# Designing a nanobody against an AraC/XylS-type protein

A tryptophan sits on a strand of our target, among leucine, valine and charged neighbours. It is the landmark of the site we are examining on an HTH AraC/XylS-type domain-containing protein. Our binder is a nanobody of 125 residues.

The target sequence: MNPGAPEVALDRVPIGLDDLVRWVWTARWDVPPGRTVRQRVLQYPAFNLVTDPVTATLHGPRTGVDVRELAGRSWVVGVLLRPGATPLFTATAPAALRGTAEEVRGAPVAELTAAVAGGDPAATVRDWLAPLAGRVTDAGRLVNRACALAESRADVLRADQLADLVGVAPRTLERLVRGHVGLTPLWLIECRRLQHAAAVLRTDPDTALAGLAADLGYADQAHFTRRYRAVLGETPGATRQAARAAG

The starting nanobody: QVQLQESGGGLVQAGGSLRLSCAASGRDIRISKAGWFRKAPGKEREFVAAIGRSADSTYYADSVKGRFAFSRDNAKNTVYLQMNSLKPEDTAVYYCVAFILKRGSKSSNSFSFYWGQGTQVTVSS

The predicted pose of the binder on its target:
């Protein structure tokens, strides 16, 4: 998200259902007539259950930076799901939902509308989802752990390293991650490295790109730039330029 | 500019019927999904009904289920709420909300929600 747009308010709250939910987020906006607000979002490799004033929708993971266009006046309450939660919300193969979305029945739209107006949307989501928390399987918890390690461990550069850390064969890990996330373990690892690179460029835009590429294990700067663009949707130079303009 | 216009509110006796309409106007736009909310004095605004992207995807609050029917006419960019067997507790200002897509916009990347001005429904005993 690009915070600082006065027409948009965003909150994120953990809710204590850690096998199921990473956090609940709420966005509200009131955009003047004839305008739109563009929001850049770095995607998690995860499903997002999003409730708006009309319906609830399960959004599959997308590759790269997502650009959202907001208009009018509204709100959304989103639930960033752990991978282990995916089978509890859809029978559709996770790979088939990559870059798409499907409607979800049973979301408490009425209660969420009231909570956004004057209550606690995170508490409403917690009450809704608490009965499901015990239904996350051992396989789901293993995938949760694998994804968490891919996110947190800078020294994990290969899928076989990740498989070793969670105690399964590499082929088993690939099957489980595809079955819950719709992406590969290698993609998860590379996404973490490139998001780290983006964070470095935002904090220190003068960082030499060749050095950054080498530190992250890329063969050369050209290879790094191609992967950065493919995964994040813009070049490292564009990220640097945006960071300098903000600074 | 995109505008939503509600109509069909009014005064009716308990047990009667009303049909609310909500028409979207604007250049090169369509309703993707829509909903109705209501606000009674002293109460919080509440969800009444929604219709999703498919005409078969309708949702109702428990308090109106079986009495209200939500439908859409895509050719007219209009949605309707048929309200039957009305009760005094249905008295409220009814607001239409619609997710509006402009031609060429991707629905997964667009969050363009507009609200109508509201129409009063009064159900007398």
């Amino acid at each position: 998200m690009n915070p600082g747009a006065p027409e948009v308010a965003l909150d994120r709250v953990p809710i204590g259902l850690d096998d199921l939910v990473r956090w609940v987020w709420t966005a509200r906006w009131d955009v003047p007539p004839g305008r739109t607000v563009r929001q850049r979002v770095l995607q998690y490799p995860a499903f997002n259950l999003v409730t708006d004033p009309v319906t609830a929708t399960l959004h599959g993971p997308r590759t790269g930076v997502d650009v959202r266009e907001l208009a009018g006046r509204s709100w959304v309450v989103g639930v960033l799901l752990r991978p282990g939660a995916t089978p509890l919300f859809t029978a559709t193969a996770p790979a088939a939902l990559r870059g798409t979305a499907e409607e979800v029945r049973g979301a408490p739209v009425a209660e969420l509308t009231a909570a956004v107006a004057g209550g606690d949307p995170a508490a409403t989501v917690r009450d809704w989802l608490a009965p499901l928390a015990g239904r996350v399987t051992d396989a789901g918890r293993l995938v949760n752990r694998a994804c968490a390690l891919a996110e947190s461990r800078a020294d994990v550069l290969r899928a076989d390293q990740l498989a070793d850390l969670v105690g399964v064969a590499p082929r088993t890990l690939e099957r489980l991650v595809r079955g819950h996330v719709g992406l590969t373990p290698l993609w998860l690892i590379e996404c973490r490295r490139l998001q780290h690179a983006a964070a470095v460029l935002r904090t220190d835009p003068d960082t030499a790109l060749a050095g950054l590429a080498a530190d992250l294990g890329y063969a050369d700067q050209a290879h790094f730039t191609r992967r950065y663009r493919a995964v994040l949707g813009e070049t490292p130079g564009a990220t640097r330029q945006a960071a300098r303009a903000a600074g | 500019q995109v505008q939503l216009q509600e109509s069909g509110g009014g005064l009716v006796q308990a047990g009667g019927s009303l049909r609310l309409s909500c028409a979207a106007s604007g250049r090169d736009i369509r309703i993707s999904k829509a909903g109705w909310f209501r606000k009674a004095p002293g109460k919080e605004r509440e969800f009444v009904a929604a219709i999703g992207r498919s005409a078969d995807s309708t949702y109702y609050a428990d308090s109106v289920k079986g009495r209200f029917a939500f439908s859409r006419d895509n050719a007219k960019n209009t949605v309707y709420l048929q309200m039957n067997s009305l009760k005094p507790e249905d008295t409220a200002v009814y607001y239409c909300v619609a997710f509006i897509l402009k031609r060429g916009s991707k629905s997964s990347n667009s969050f363009s929600f507009y609200w109508g001005q509201g129409t009063q429904v009064t159900v007398s005993s």

Every structure and outcome here is a model's prediction, and none has been tested experimentally. Numbering runs sequentially along each chain, with no antibody scheme. Mutations are always in the binder, and we compare each variant with the working design, meaning the best so far.

## 1. F111L

We begin in CDR3. The binder's Phe111 rests against the target's Trp29, Arg68, Leu70 and Val76, and its backbone hydrogen-bonds to Glu69 and Ala71. We try leucine.

For F111L, predicted affinity goes down. Leucine keeps Trp29, Leu70 and the Glu69 bond but loses the rest, and the binder's Phe113 loses its backbone bonds to the target's Ala71 and Arg73. In this setting, the ring probably helps seat the whole segment.

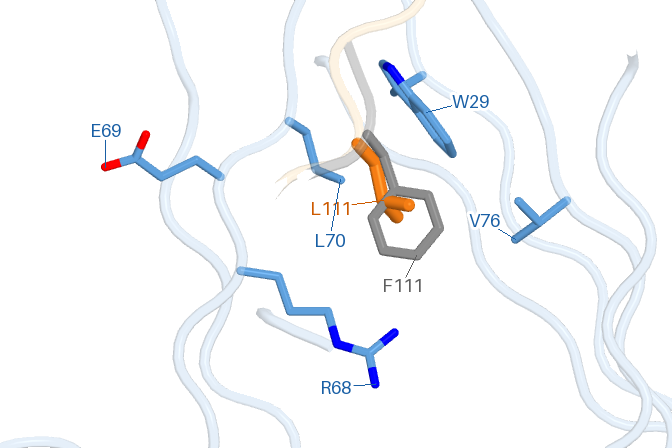
F111L beside the target's Trp29, Arg68, Leu70 and Val76, with the old side chain gray, the new one orange and target residues blue. In every panel, a dashed line is a polar contact in that particular model; the text follows the consensus of the predictions, so the two can differ.

## 2. K33R

In CDR1, Lys33 forms a salt bridge with the target's Asp52, lies against Val54 and Thr55, and hydrogen-bonds to Thr55. Arginine keeps the charge.

Versus the working design, K33R is predicted to bind worse. The salt bridge and the Val54 contact survive, but Thr55 is lost. Lysine's compact tip seems to fit where arginine's broad one does not.

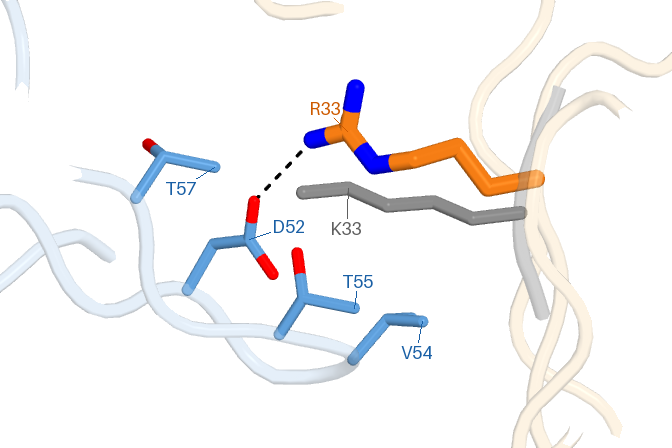
K33R with the target's Asp52, Val54 and Thr55.

## 3. N109Y

Asn109, in CDR3, makes a backbone hydrogen bond with the target's Glu69. We substitute tyrosine.

In the modelled complex, N109Y is a strongly affinity-reducing change. No reliable binding arrangement emerges, so we have no new contacts to read. Perhaps the large ring cannot fit while the backbone stays paired.

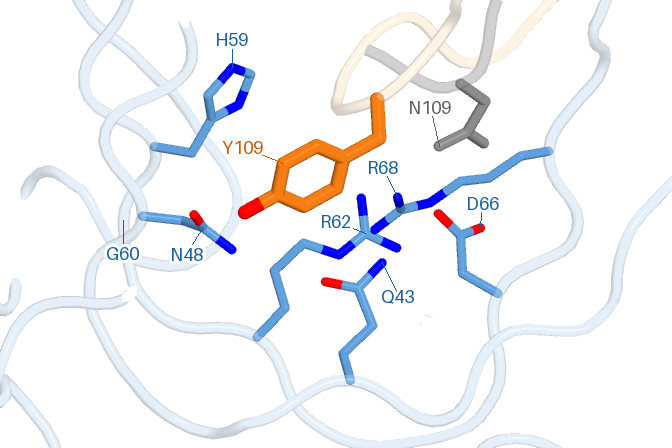
N109Y near the target's His59, Arg62, Asp66 and Arg68.

## 4. G35V

Gly35, in CDR1, only grazes the target's Val54. Valine adds a branched, nonpolar side chain.

Introduced into this binder, G35V is a major setback for predicted binding. The model cannot place the nanobody with any certainty. Valine may crowd the target or the binder's own neighbouring side chains.

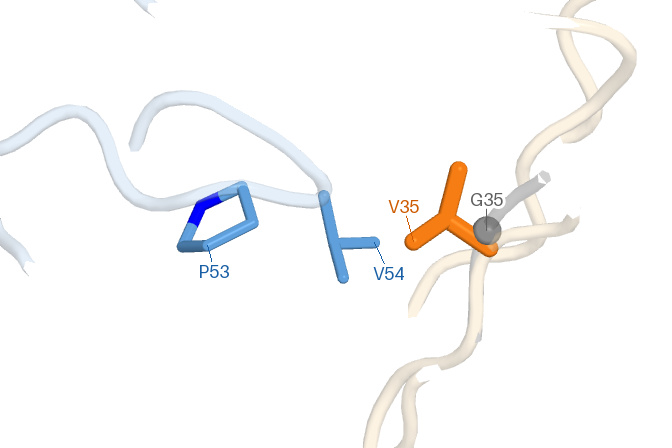
G35V beside the target's Pro53 and Val54.

## 5. G52E

The binder's Gly52, in CDR2, makes only slight contact with the target's Glu103. We put in glutamate.

With G52E, computed affinity falls. The new side chain hydrogen-bonds to the target's Thr55 and presses against Thr55 and Glu103. That brings negative charges together, and their repulsion probably outweighs the added contacts.

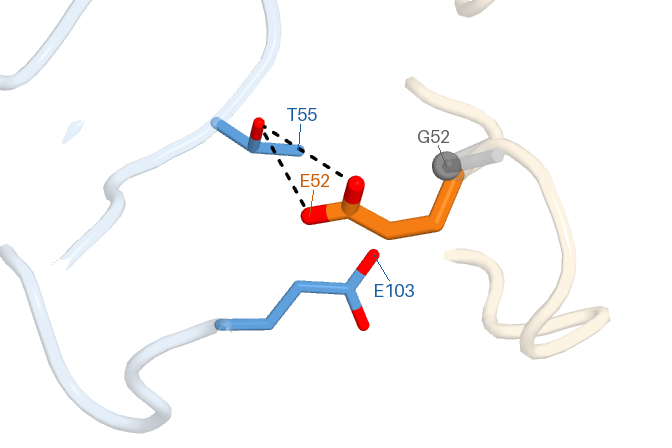
G52E with the target's Thr55 and Glu103.

## 6. R53H

Next door, the binder's Arg53 just brushes the same target residue, Glu103. We try histidine.

Compared with the working design, R53H is expected to bind about equally well. Histidine makes no lasting contact with the target, which suggests the arginine contributes little. We keep Arg53.

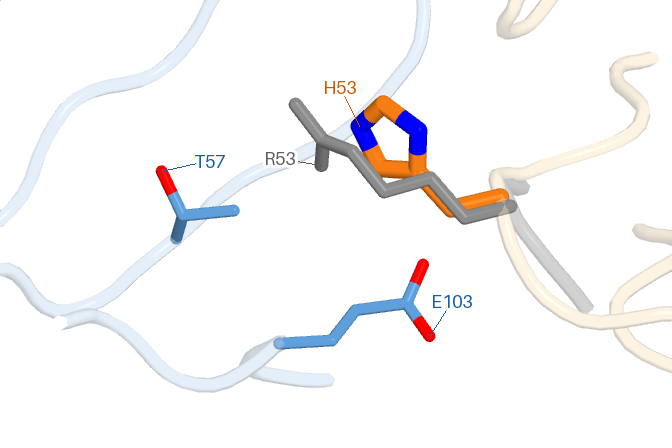
R53H near the target's Thr57 and Glu103.

## 7. F111K

Back to Phe111, in its patch of target residues Trp29, Arg68, Leu70 and Val76. This time we use lysine.

For the binder on its target, F111K is predicted to be sharply affinity-reducing. The complex has no dependable structure. A positive charge is likely unwelcome on a mostly nonpolar patch bordered by arginine.

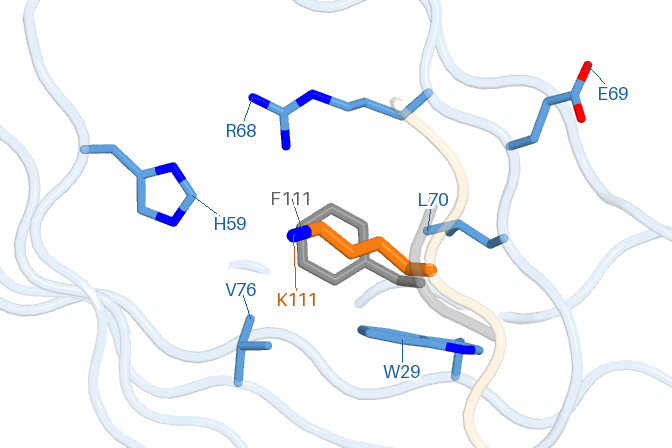
F111K among the target's Trp29, Arg68, Leu70 and Val76.

## 8. F113T

Further along CDR3, Phe113 covers the target's Asp52, Pro53 and Ser74, with backbone bonds to Ala71 and Arg73. Threonine is smaller and polar.

In this binder, F113T is a setback for modelled binding. Threonine keeps the backbone bonds and Ser74 but gives up Asp52 and Pro53. The binder's Phe99 now reaches the target's Asp52 and Val54, and Asn109 bonds to Asp66, while the binder's Trp115 no longer lies against the target's Arg73. Possibly a hydroxyl is poorly suited to this spot.

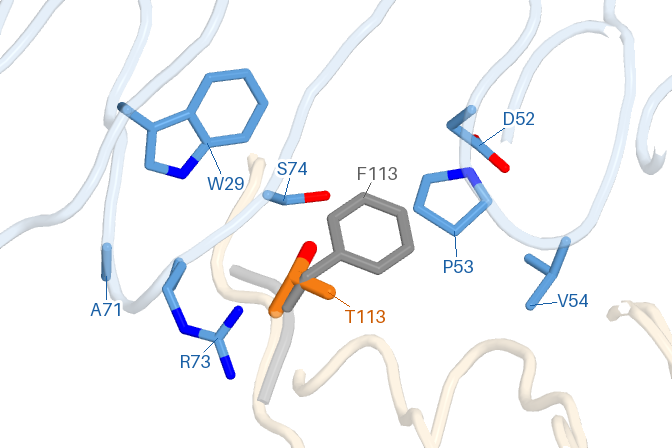
F113T with the target's Asp52, Pro53, Ala71, Arg73 and Ser74.

## 9. F113L

We stay with Phe113 and its contacts to the target's Asp52, Pro53 and Ser74, and try leucine.

Predicted affinity for F113L drops steeply. The model settles on no trustworthy complex, so contacts cannot explain this. Nonpolar character alone is apparently insufficient, and leucine's forked end may sit badly where the flat ring fits.

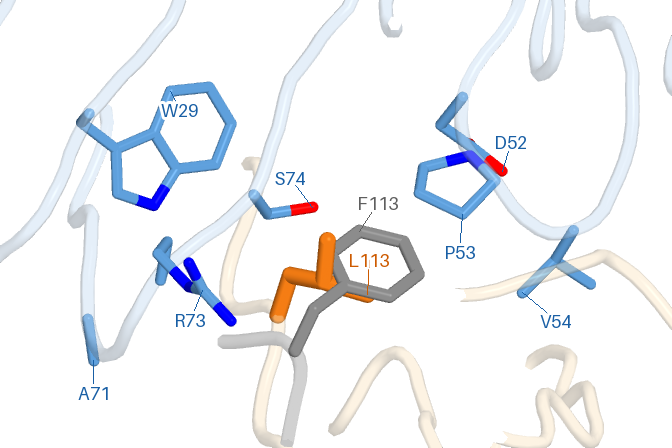
F113L with the target's Asp52, Pro53 and Ser74.

## 10. Y114S

Tyr114, in CDR3, lies over the target's Gly72. Serine removes the ring.

Against the working design, Y114S is predicted to bind far worse, and its position on the target becomes uncertain. Glycine leaves its backbone exposed, so a flat ring may make a valuable cover. The tyrosine could also support the shape of CDR3.

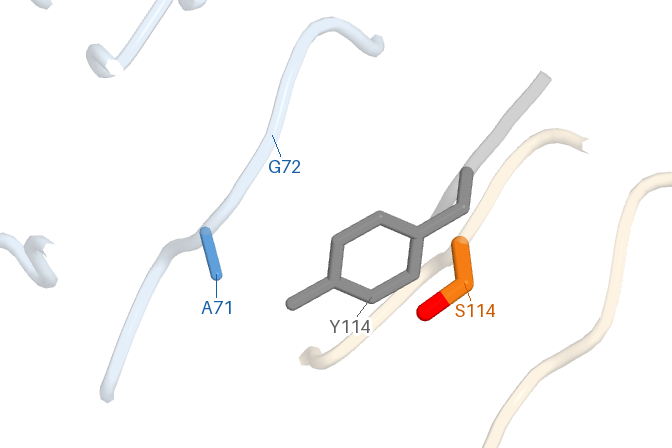
Y114S beside the target's Ala71 and Gly72.

## 11. K33E

We return to Lys33, which pairs with the target's Asp52 and touches Val54 and Thr55. Glutamate reverses its charge.

In the computed complex, K33E is a severely affinity-reducing change. No convincing arrangement remains. The natural inference is that we have exchanged attraction to Asp52 for repulsion.

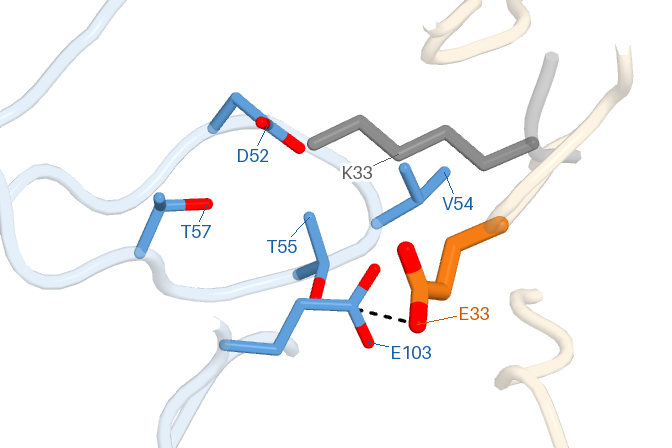
K33E facing the target's Asp52, Val54 and Thr55.

## 12. F113V

Phe113 still sits against the target's Asp52, Pro53 and Ser74, its backbone paired with Ala71 and Arg73. Now we try valine.

Introduced here, F113V is an improvement for predicted binding, and it enters the working design. Valine retains the backbone bonds and Ser74, while the binder's Phe99 gains contact with the target's Asp52, Pro53 and Val54. Like threonine, valine branches close to the backbone, which favors a strand, and it seems to leave room for Phe99. It does so without a hydroxyl, which may be the difference.

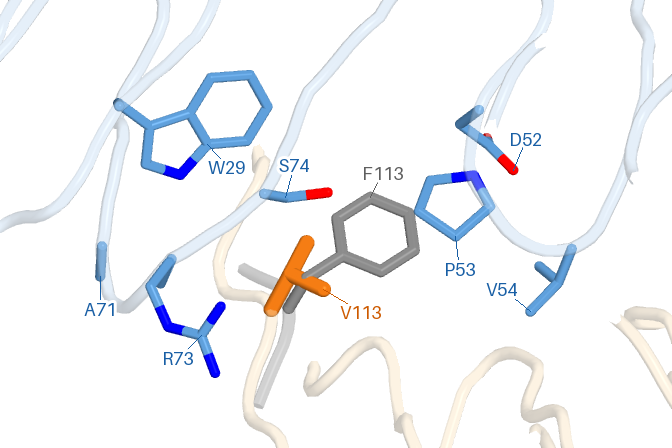
F113V with the target's Asp52, Pro53, Val54 and Ser74.

## 13. V113D

Our new Val113 touches the target's Ser74 and pairs with the backbone of Ala71 and Arg73. We substitute aspartate.

For V113D, expected affinity goes far down, and the model offers no credible placement. Aspartate is a poor strand former, and it would probably put negative charge near the target's Asp52.

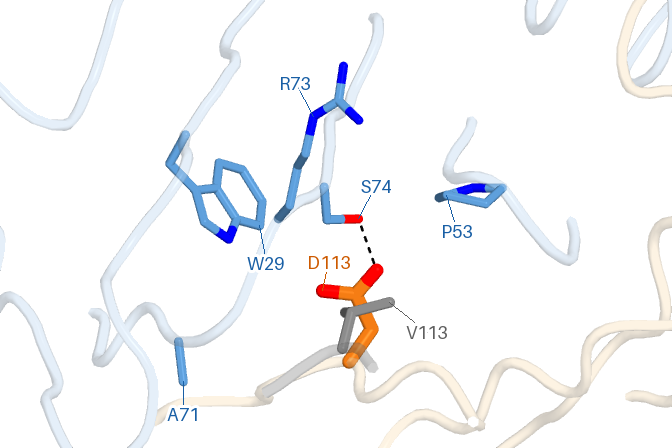
V113D with the target's Ala71, Arg73 and Ser74.

## 14. S112I

Ser112, in CDR3, makes only glancing contact with the target's Glu69 and Ala71. We try isoleucine.

Versus the working design, S112I is predicted to bind better, so we carry it forward alongside F113V. Isoleucine settles against Glu69 and Ala71. Elsewhere, the binder's Lys102 gains a salt bridge to the target's Glu69 and Tyr59 meets the target's Thr55, although Phe99 lets go of Pro53. A strand-favoring, nonpolar side chain plausibly adds surface and steadies the pairing.

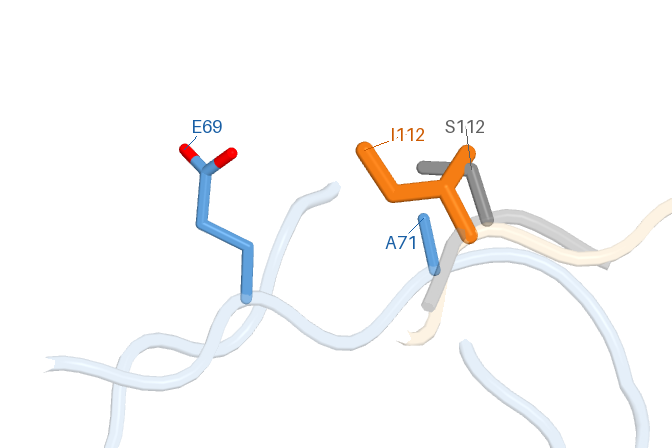
S112I beside the target's Glu69 and Ala71.

## 15. V113T

With Ile112 in place, Val113 still contacts the target's Ser74 and bonds to Ala71 and Arg73. Threonine swaps a methyl for a hydroxyl.

For the modelled complex, V113T is an affinity-reducing change. The residue's own contacts stay the same. The binder's Phe99 regains the target's Pro53, and Tyr59 loses Thr55. With the shapes so similar, polarity is the likely cost.

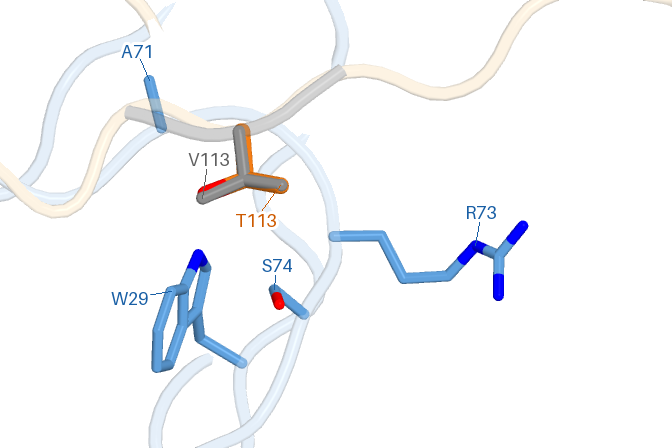
V113T with the target's Ala71, Arg73 and Ser74.

## 16. F111L

In the current working design, Phe111 touches the target's Trp29, Arg68, Leu70 and Val76, with backbone hydrogen bonds to Trp29, Glu69 and Ala71. We try leucine again.

Introduced into this version, F111L is roughly neutral for predicted binding, and we retain phenylalanine. Leucine loses Arg68, Val76 and the bond to Trp29, but still touches Trp29 and Leu70. This time it holds the backbone bonds to both Glu69 and Ala71. Perhaps Ile112 and Val113 steady the segment enough that the ring matters less.

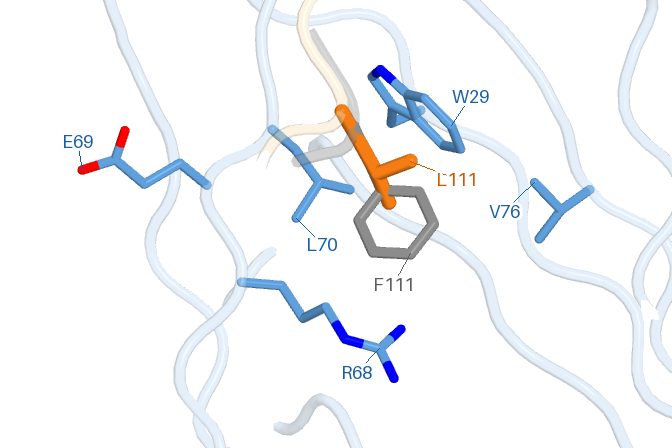
F111L among the target's Trp29, Arg68, Glu69, Leu70 and Val76.

## 17. F99E

Phe99, in CDR3, leans on the target's Asp52 and Val54. We replace it with glutamate.

With F99E, computed affinity falls a long way, and no well-defined complex results. We have probably removed the cover from Val54 while setting a like charge beside Asp52.

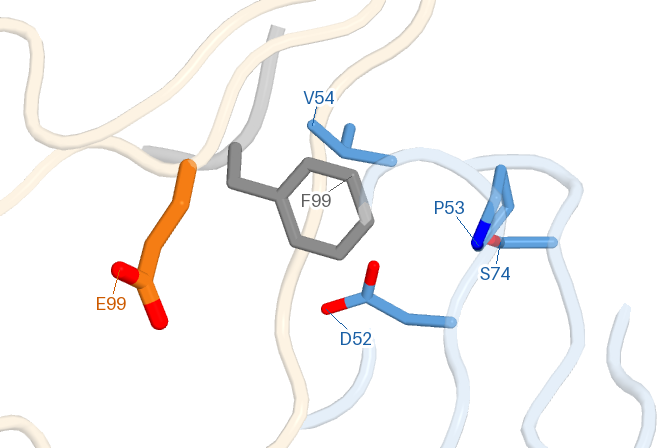
F99E with the target's Asp52, Pro53 and Val54.

## What this target wants

The best design overall carries S112I/F113V. It is predicted to bind far better than the starting nanobody, and the model is confident of its interface.

The final sequence: QVQLQESGGGLVQAGGSLRLSCAASGRDIRISKAGWFRKAPGKEREFVAAIGRSADSTYYADSVKGRFAFSRDNAKNTVYLQMNSLKPEDTAVYYCVAFILKRGSKSSNSFIVYWGQGTQVTVSS

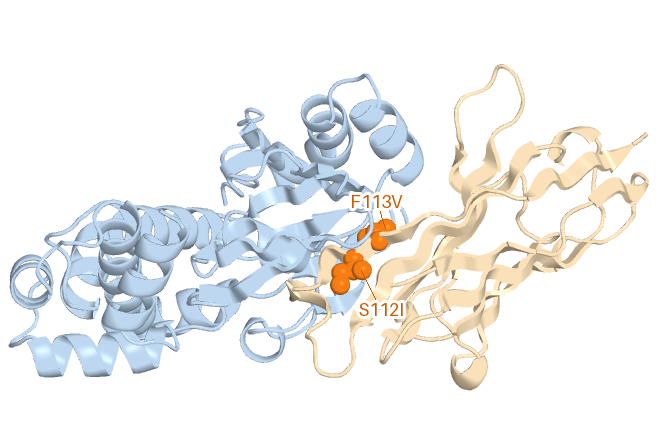
The whole final complex, with the target pale blue, the binder pale orange and the S112I/F113V side chains as orange spheres.

The predictions favor a CDR3 that pairs like a strand with the target's Glu69, Ala71 and Arg73. Along it, they prefer nonpolar, strand-forming side chains: isoleucine at binder position 112 and valine at 113. Position 111 needs a hydrophobic group against the target's Trp29 and Leu70. Phenylalanine works in both settings tried, while leucine matches it only with Ile112 and Val113 present. Tyr114 is best left covering the target's Gly72.

Around the target's Asp52 and Val54, the predictions favor lysine at binder position 33, even over arginine, and the ring of Phe99. They disfavor acids at binder positions 33, 52, 99 and 113, all near acidic target residues. They also argue against lysine at 111, threonine or leucine at 113, and added bulk at 35 or 109.